Client: My starting design is a nanobody against SufE, an iron-sulfur metabolism associated protein from Actinomycetota.

The target sequence: MSDMPPKLAEIVDEFAAAPRDVVLEMLLEFSDEMPPLPAELRGHEGMEQVPECQTQFFLSAEVRPDDTVQTWFDCPPEAPTTRAFAGILAEGLAGATTSEILAVPDDLYSRMGLATAISPLRIRGGTAILARLKRQIRDQQ

The starting nanobody: DVQLQASGGGSVQAGGSLRLSCVASQNIDDKWIMGWYRQVPGSQRERVALIYRGSTYLAGSVEGRFTISRDNAKNSIYLQMNNLKPEDSAVYYCRASRRGIYWGQGTQVTVSS

Predicted complex (target, then binder):
Amino acid sequence: MSDMPPKLAEIVDEFAAAPRDVVLEMLLEFSDEMPPLPAELRGHEGMEQVPECQTQFFLSAEVRPDDTVQTWFDCPPEAPTTRAFAGILAEGLAGATTSEILAVPDDLYSRMGLATAISPLRIRGGTAILARLKRQIRDQQ
Amino acid sequence: DVQLQASGGGSVQAGGSLRLSCVASQNIDDKWIMGWYRQVPGSQRERVALIYRGSTYLAGSVEGRFTISRDNAKNSIYLQMNNLKPEDSAVYYCRASRRGIYWGQGTQVTVSS
Repeated sequence: MSDMPPKLAEIVDEFAAAPRDVVLEMLLEFSDEMPPLPAELRGHEGMEQVPECQTQFFLSAEVRPDDTVQTWFDCPPEAPTTRAFAGILAEGLAGATTSEILAVPDDLYSRMGLATAISPLRIRGGTAILARLKRQIRDQQ
Repeated sequence: DVQLQASGGGSVQAGGSLRLSCVASQNIDDKWIMGWYRQVPGSQRERVALIYRGSTYLAGSVEGRFTISRDNAKNSIYLQMNNLKPEDSAVYYCRASRRGIYWGQGTQVTVSS
């Protein structure tokens, strides 16, 4: 039984069921579909940089009064794998509560089987994104 | 939700051909992973063919004999099965995936010696 957000669990299952050849194409789709920042965040004001990503990657999490979490990410198009990690979280965490997000395994991207398709350095970057996102959520509780 | 209706199964002698069709209840485009799986009684479903973003992926046991294709105008995918063998006998299932997994009801293929 998974306590993680249902949308994210569906994405994890889709990756786990996909052949290796297809996984890279799926990552490119998530990279292309990472939502753009709203105008007020384009200067990255109030966003946290994630240096583990080896690129100009920024994130923020806002816990709303109803206990749902709004996330925002920014990542250069020249880093498509890292953008894919953000795209997966942006879709998978949409509408999720703090407890659901905190239940996501810290090694999410390793559990999706991505270690066979992308480098350990990129996986460490993705792990850092999730860890920092969770820390921001905990700091707002 | 997506409803999938598979058809085109039947009985054929070894060496024959069949074409399976699968119609989706809503628009399916290149972002959908579409495919065919098959199952014999007592075994797990096995992947036969996938189509995704214009590329196709075939199981080794059917490569060169089967072809998967997509017709977006008809919201359909097809499995052309040539040079059929008795070991191809199974229930064939259409499968669609886009952030969820959807199965059609199976269609029986029976290949006699």

How does it sit on the target?

Consultant: It lies against a mostly helical, strongly acidic surface. Every structure and outcome here comes from prediction rather than measurement. Numbering runs sequentially along each chain, with no antibody scheme.

The target's P19, V22 and M26 offer a nonpolar patch. The binder's I33, in CDR1, rests on V22 and M26, while its framework R47 and CDR2 L50 cover P19. Also in CDR2, Y52 lies across the target's V22, E25 and M26 and hydrogen bonds to E29, and Y57 meets the target's D21 and V22.

Around that patch, the binder's K31, R53 and R98 form salt bridges with the target's E33, E25 and E29, respectively. In CDR3, S97 hydrogen bonds to the target's E14, and R99 pairs with E14, E29 and E91 while leaning on F30.

Client: The first trial is S55->I, in the binder's CDR2. How does it fare?

Consultant: It ranks better and becomes the working design. Serine has no stable contact with the target, whereas isoleucine settles against the target's D21 and V22. The binder's Y57 moves off those residues onto P19, its I33 reaches the target's E14, and its R47 gains a hydrogen bond to the backbone of the target's A17. The larger, nonpolar side chain probably covers surface that serine leaves open, though the surrounding adjustments may contribute.

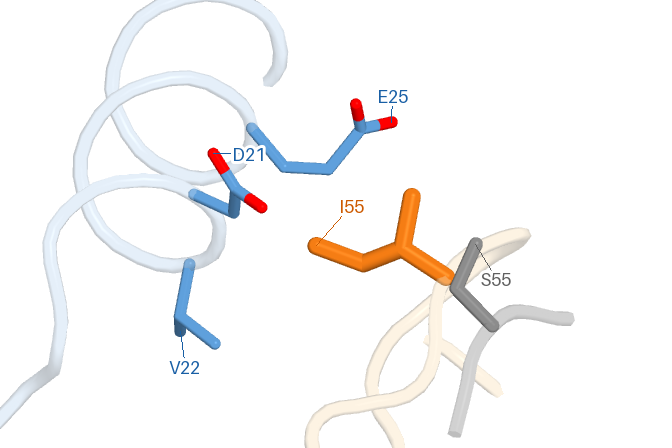
S55->I beside the target's D21, V22 and E25, with the old side chain in gray, the new one in orange and target residues in blue. Throughout, dashed lines are the polar contacts of just the one model drawn; some don't hold up in repeat predictions, and the text doesn't count them.

Client: What about S97->A, in CDR3?

Consultant: That is a large predicted loss. Serine touches the target's E14 and hydrogen bonds to it, and alanine lacks the hydroxyl for that bond. This is the likely cause, but the mutant cannot be placed reliably on the target, so its contacts are unknown.

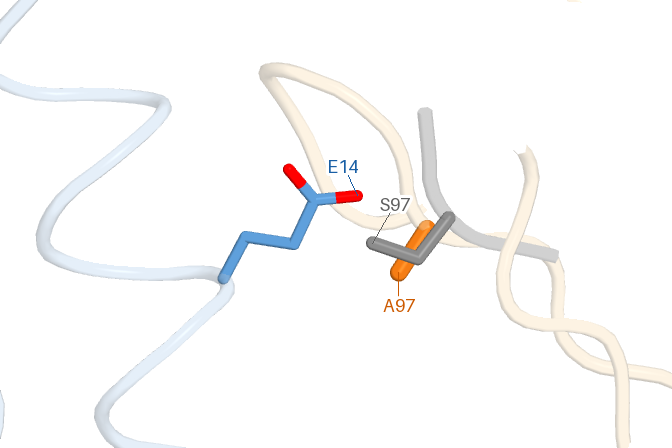
S97->A with the target's E14.

Client: How does I33->L in CDR1 compare with the working design?

Consultant: Predicted affinity is far lower. Isoleucine touches the target's E14, V22 and M26, while leucine keeps only V22. The binder's R53 also loses its packing against E25 and E29 and its salt bridge to D32, although R99 gains one to the target's E33. The two side chains are the same size but branch differently, which suggests that shape matters here.

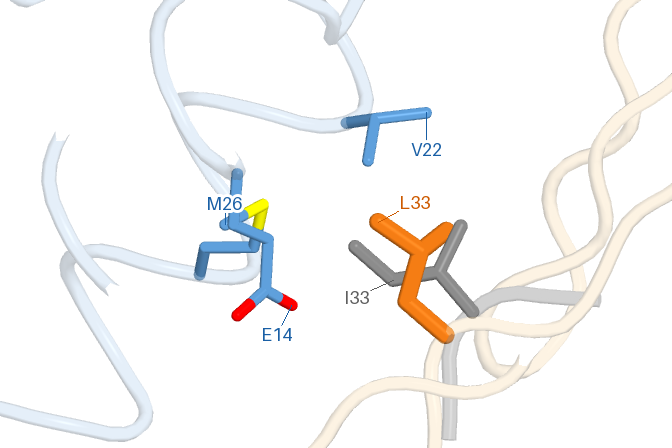
I33->L with the target's E14, V22 and M26.

Client: And Y57->H, in CDR2?

Consultant: It brings a predicted gain and joins I55 in the working design. Tyrosine by now rests only on the target's P19. Histidine keeps that contact, adds packing against D21 and hydrogen bonds to it. The smaller ring seems to put a donor within reach of the carboxylate. The gain comes even though the binder's I33 slips off the target's E14 and its R99 loses the salt bridge to E29.

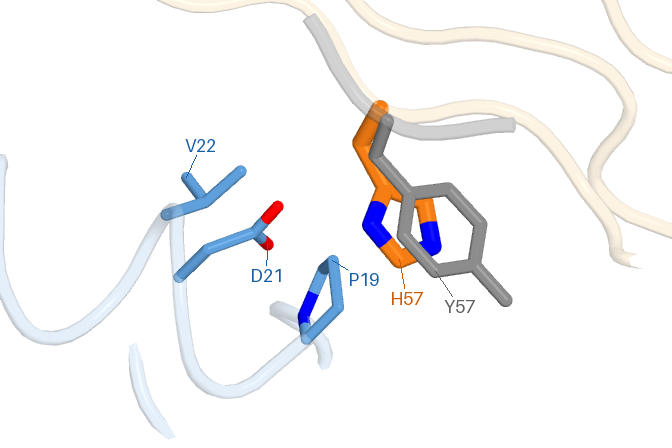
Y57->H with the target's P19, D21 and V22.

Client: With H57 in place, what does I33->L do?

Consultant: It again ranks far worse. In this working design isoleucine sits on the target's M26, and leucine sits on V22 instead. Both leucine trials give up M26, so reaching that methionine may be an important part of what isoleucine supplies.

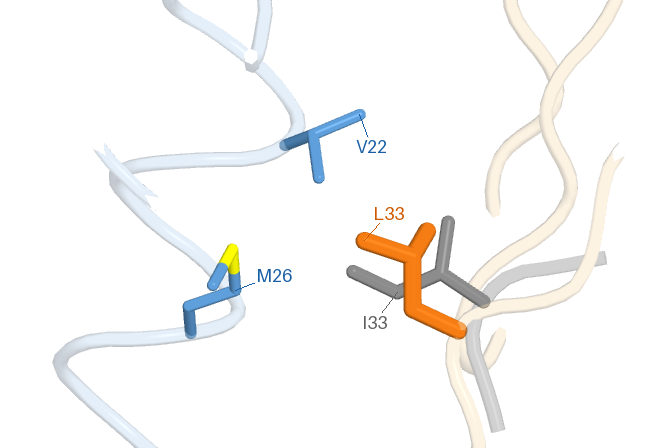
I33->L with the target's V22 and M26.

Client: What happens with T56->P, in CDR2?

Consultant: Predicted affinity drops sharply. Threonine only grazes the target's D21, and the proline mutant has no dependable docked structure, so direct contacts explain little. Proline restricts the backbone and removes its amide hydrogen, which could distort the stretch that presents the binder's I55 and H57.

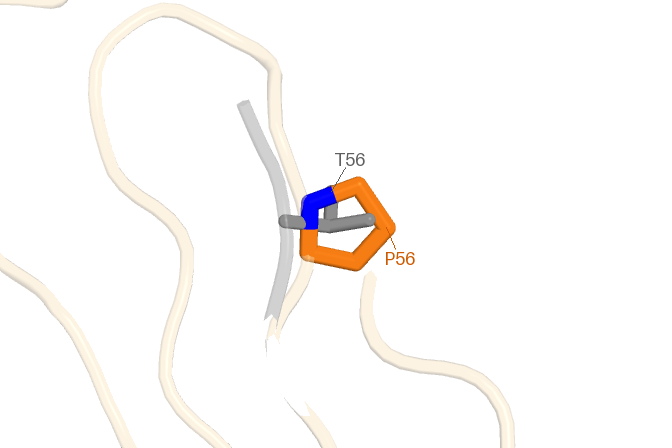
T56->P, with no target residue close enough to be drawn.

Client: How about I101->V, in CDR3?

Consultant: Predicted affinity is higher, so V101 is carried forward with I55 and H57. Neither isoleucine nor the smaller valine makes lasting contact with the target. Elsewhere, the binder's I33 regains its contact with the target's E14. Trimming the side chain might let the loops settle differently, but the contacts do not establish a cause.

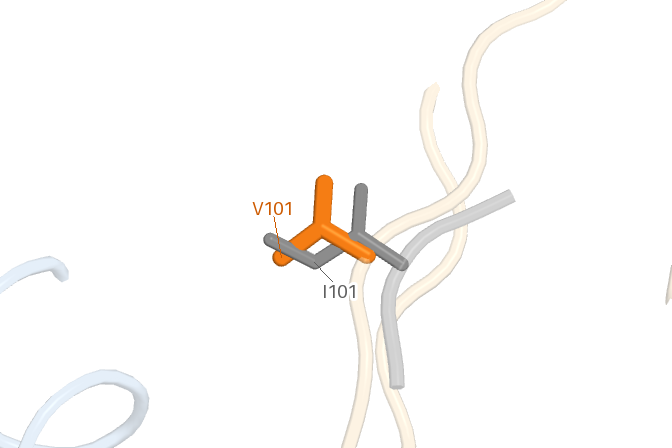
I101->V, with no target residue near enough to show.

Client: What does S97->K do in CDR3?

Consultant: It ranks far worse than the working design. Serine donates a hydrogen bond to the target's E14, and with lysine no trustworthy arrangement of the complex emerges. A positive charge beside a glutamate sounds attractive, but lysine is probably too long for a place where a short hydroxyl fits.

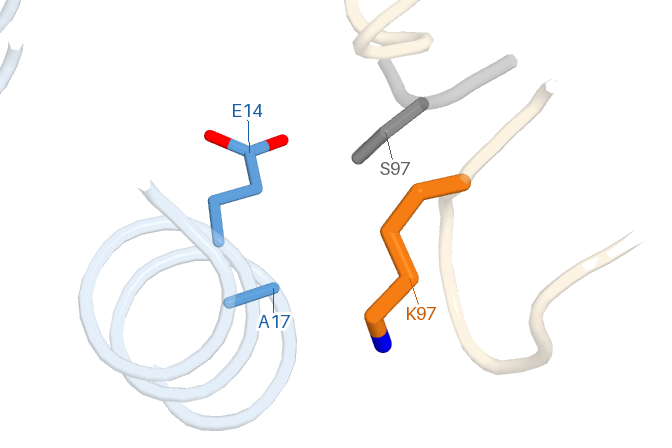
S97->K with the target's E14 and A17.

Client: And S97->A, now that the binder carries H57 and V101?

Consultant: Once more, the predicted loss is large. Alanine merely brushes the target's E14, without serine's hydrogen bond. The binder's I33 also leaves E14, and its R53 loses contact with E29 and the salt bridge to D32. Taken with the lysine result, this suggests that a small hydrogen bond donor here helps seat the wider interface.

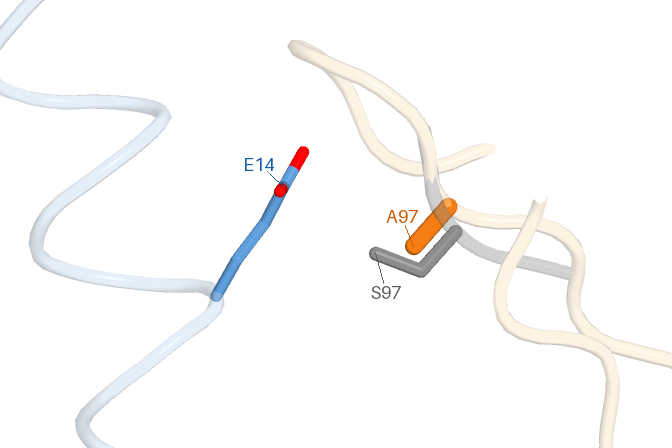
S97->A next to the target's E14.

Client: What is the outcome for R99->N, also in CDR3?

Consultant: Predicted affinity is much lower. Arginine lies against the target's I11 and F30, forms salt bridges with E14 and E91, and has a backbone hydrogen bond to E14. Asparagine, short and neutral, only skims the target's D13.

The binder also shifts. Its K31 leaves the target's E29 and E33 for E10 and E14, and its I33 trades M26 for A18. Arginine's reach and charge appear to anchor the original placement.

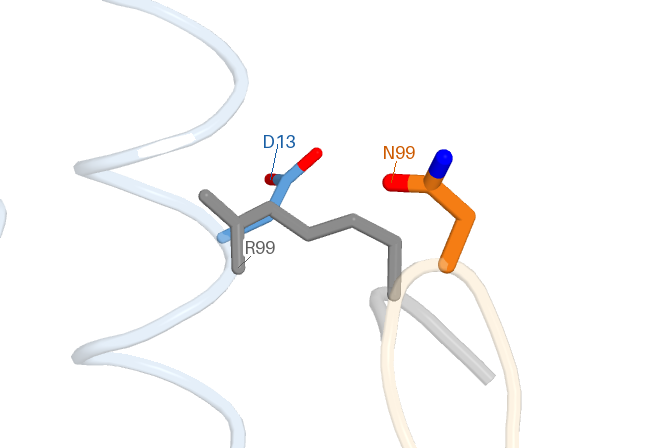
R99->N with the target's D13, the old binder laid onto the new pose.

Client: How does R53->K in CDR2 come out?

Consultant: It ranks worse, so arginine stays. Both side chains lie along the target's E25 and E29, but lysine lacks arginine's salt bridges to E25 and D32. Since the charge is the same, the difference probably lies in arginine's longer reach and broad guanidinium group, which can engage separate carboxylates.

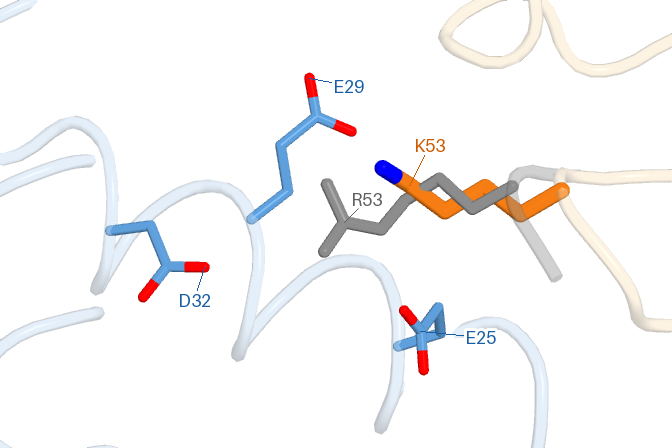
R53->K with the target's E25, E29 and D32.

Client: What about the CDR2 mutation H57->I?

Consultant: The result is a large predicted loss. Isoleucine still touches the target's P19 but gives up histidine's packing and hydrogen bond with D21. New contacts from the binder's I33 and L50 to the target's V22 do not make up for it. Histidine outranks both tyrosine and isoleucine in their respective trials and alone bonds to D21, which points to that bond as its advantage.

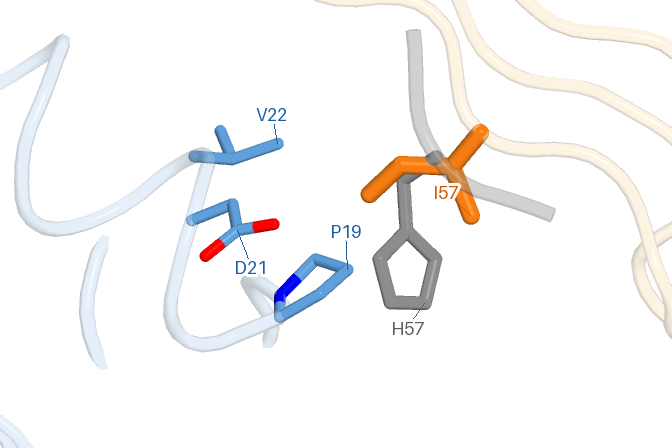
H57->I with the target's P19, D21 and V22.

Client: And at the neighboring binder position, L58->Y?

Consultant: Predicted affinity is about the same, and the working design keeps leucine. Neither residue engages the target in a sustained way, which may be why a bulkier aromatic ring makes little difference.

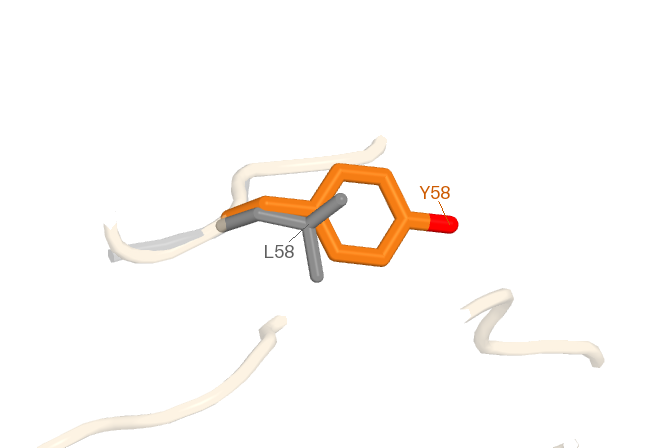
L58->Y, with no target residue within drawing range.

Client: What comes of Y52->S, in CDR2?

Consultant: That mutation ranks far worse. Tyrosine spreads its ring over the target's V22, E25 and M26 and hydrogen bonds to E29. The serine mutant's placement is too uncertain to describe. Serine keeps a hydroxyl, but it probably can neither cover the patch nor reach the glutamate.

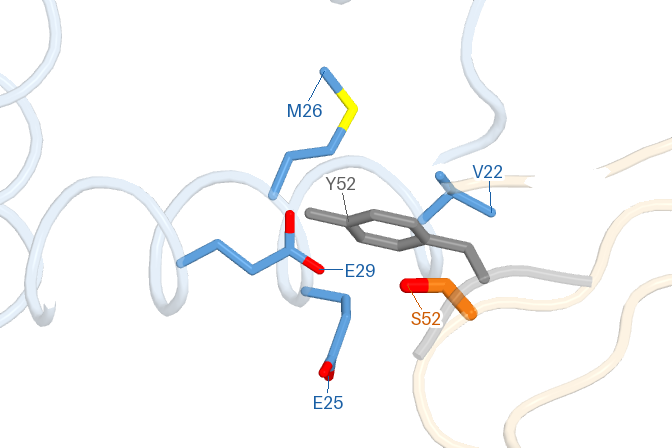
Y52->S with the target's V22, E25, M26 and E29.

Client: How does R98->Y in CDR3 fare?

Consultant: It lowers predicted affinity by a wide margin. Arginine has a salt bridge with the target's E29 and a backbone hydrogen bond to E14, while tyrosine makes only glancing contact with E14 and E91. The binder's Y52 loses its hydrogen bond to E29, its I33 leaves E14, and its R53 swaps packing against E29 for a salt bridge. A neutral, rigid ring seems to unsettle the network around these glutamates.

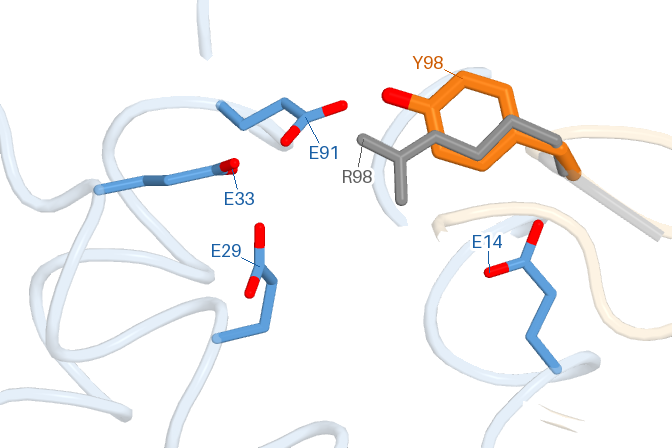
R98->Y with the target's E14, E29, E33 and E91.

Client: Which design comes out best overall?

Consultant: The one carrying S55->I, Y57->H and I101->V. It ranks far better than the starting design, and its interface is predicted with confidence.

Its sequence: DVQLQASGGGSVQAGGSLRLSCVASQNIDDKWIMGWYRQVPGSQRERVALIYRGITHLAGSVEGRFTISRDNAKNSIYLQMNNLKPEDSAVYYCRASRRGVYWGQGTQVTVSS

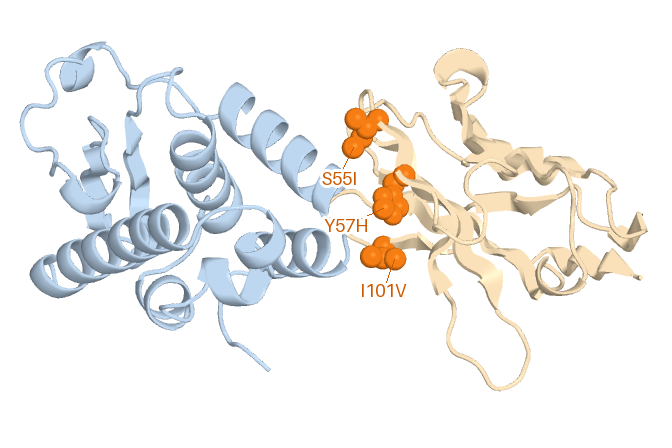
The whole final complex, with the target in pale blue, the binder in pale orange and the side chains that differ from the start as orange spheres.

Client: So what does this target want from a binder?

Consultant: The predictions favor close packing on its nonpolar patch, surrounded by well-placed partners for its acidic residues. For packing, they favor isoleucine at binder position 33 against the target's M26, tyrosine at 52 across V22, E25 and M26, and isoleucine at 55 against D21 and V22.

For hydrogen bonds, they favor histidine at binder position 57 facing the target's D21 and serine at 97 facing E14. For salt bridges, they favor arginine at 53 for the target's E25 and D32, at 98 for E29, and at 99 for E14 and E91. Away from direct contact, valine is preferred to isoleucine at 101, and 58 accepts leucine or tyrosine.

They argue against proline at 56, shrinking the ring at 52 to serine, removing the hydrogen bonds at 57 and 97, and neutral replacements for the CDR3 arginines. Even swaps that look mild, such as leucine at 33 or lysine at 53, cost predicted affinity, and lysine at 97 suggests that positive charge suits this acidic surface only where the side chain fits.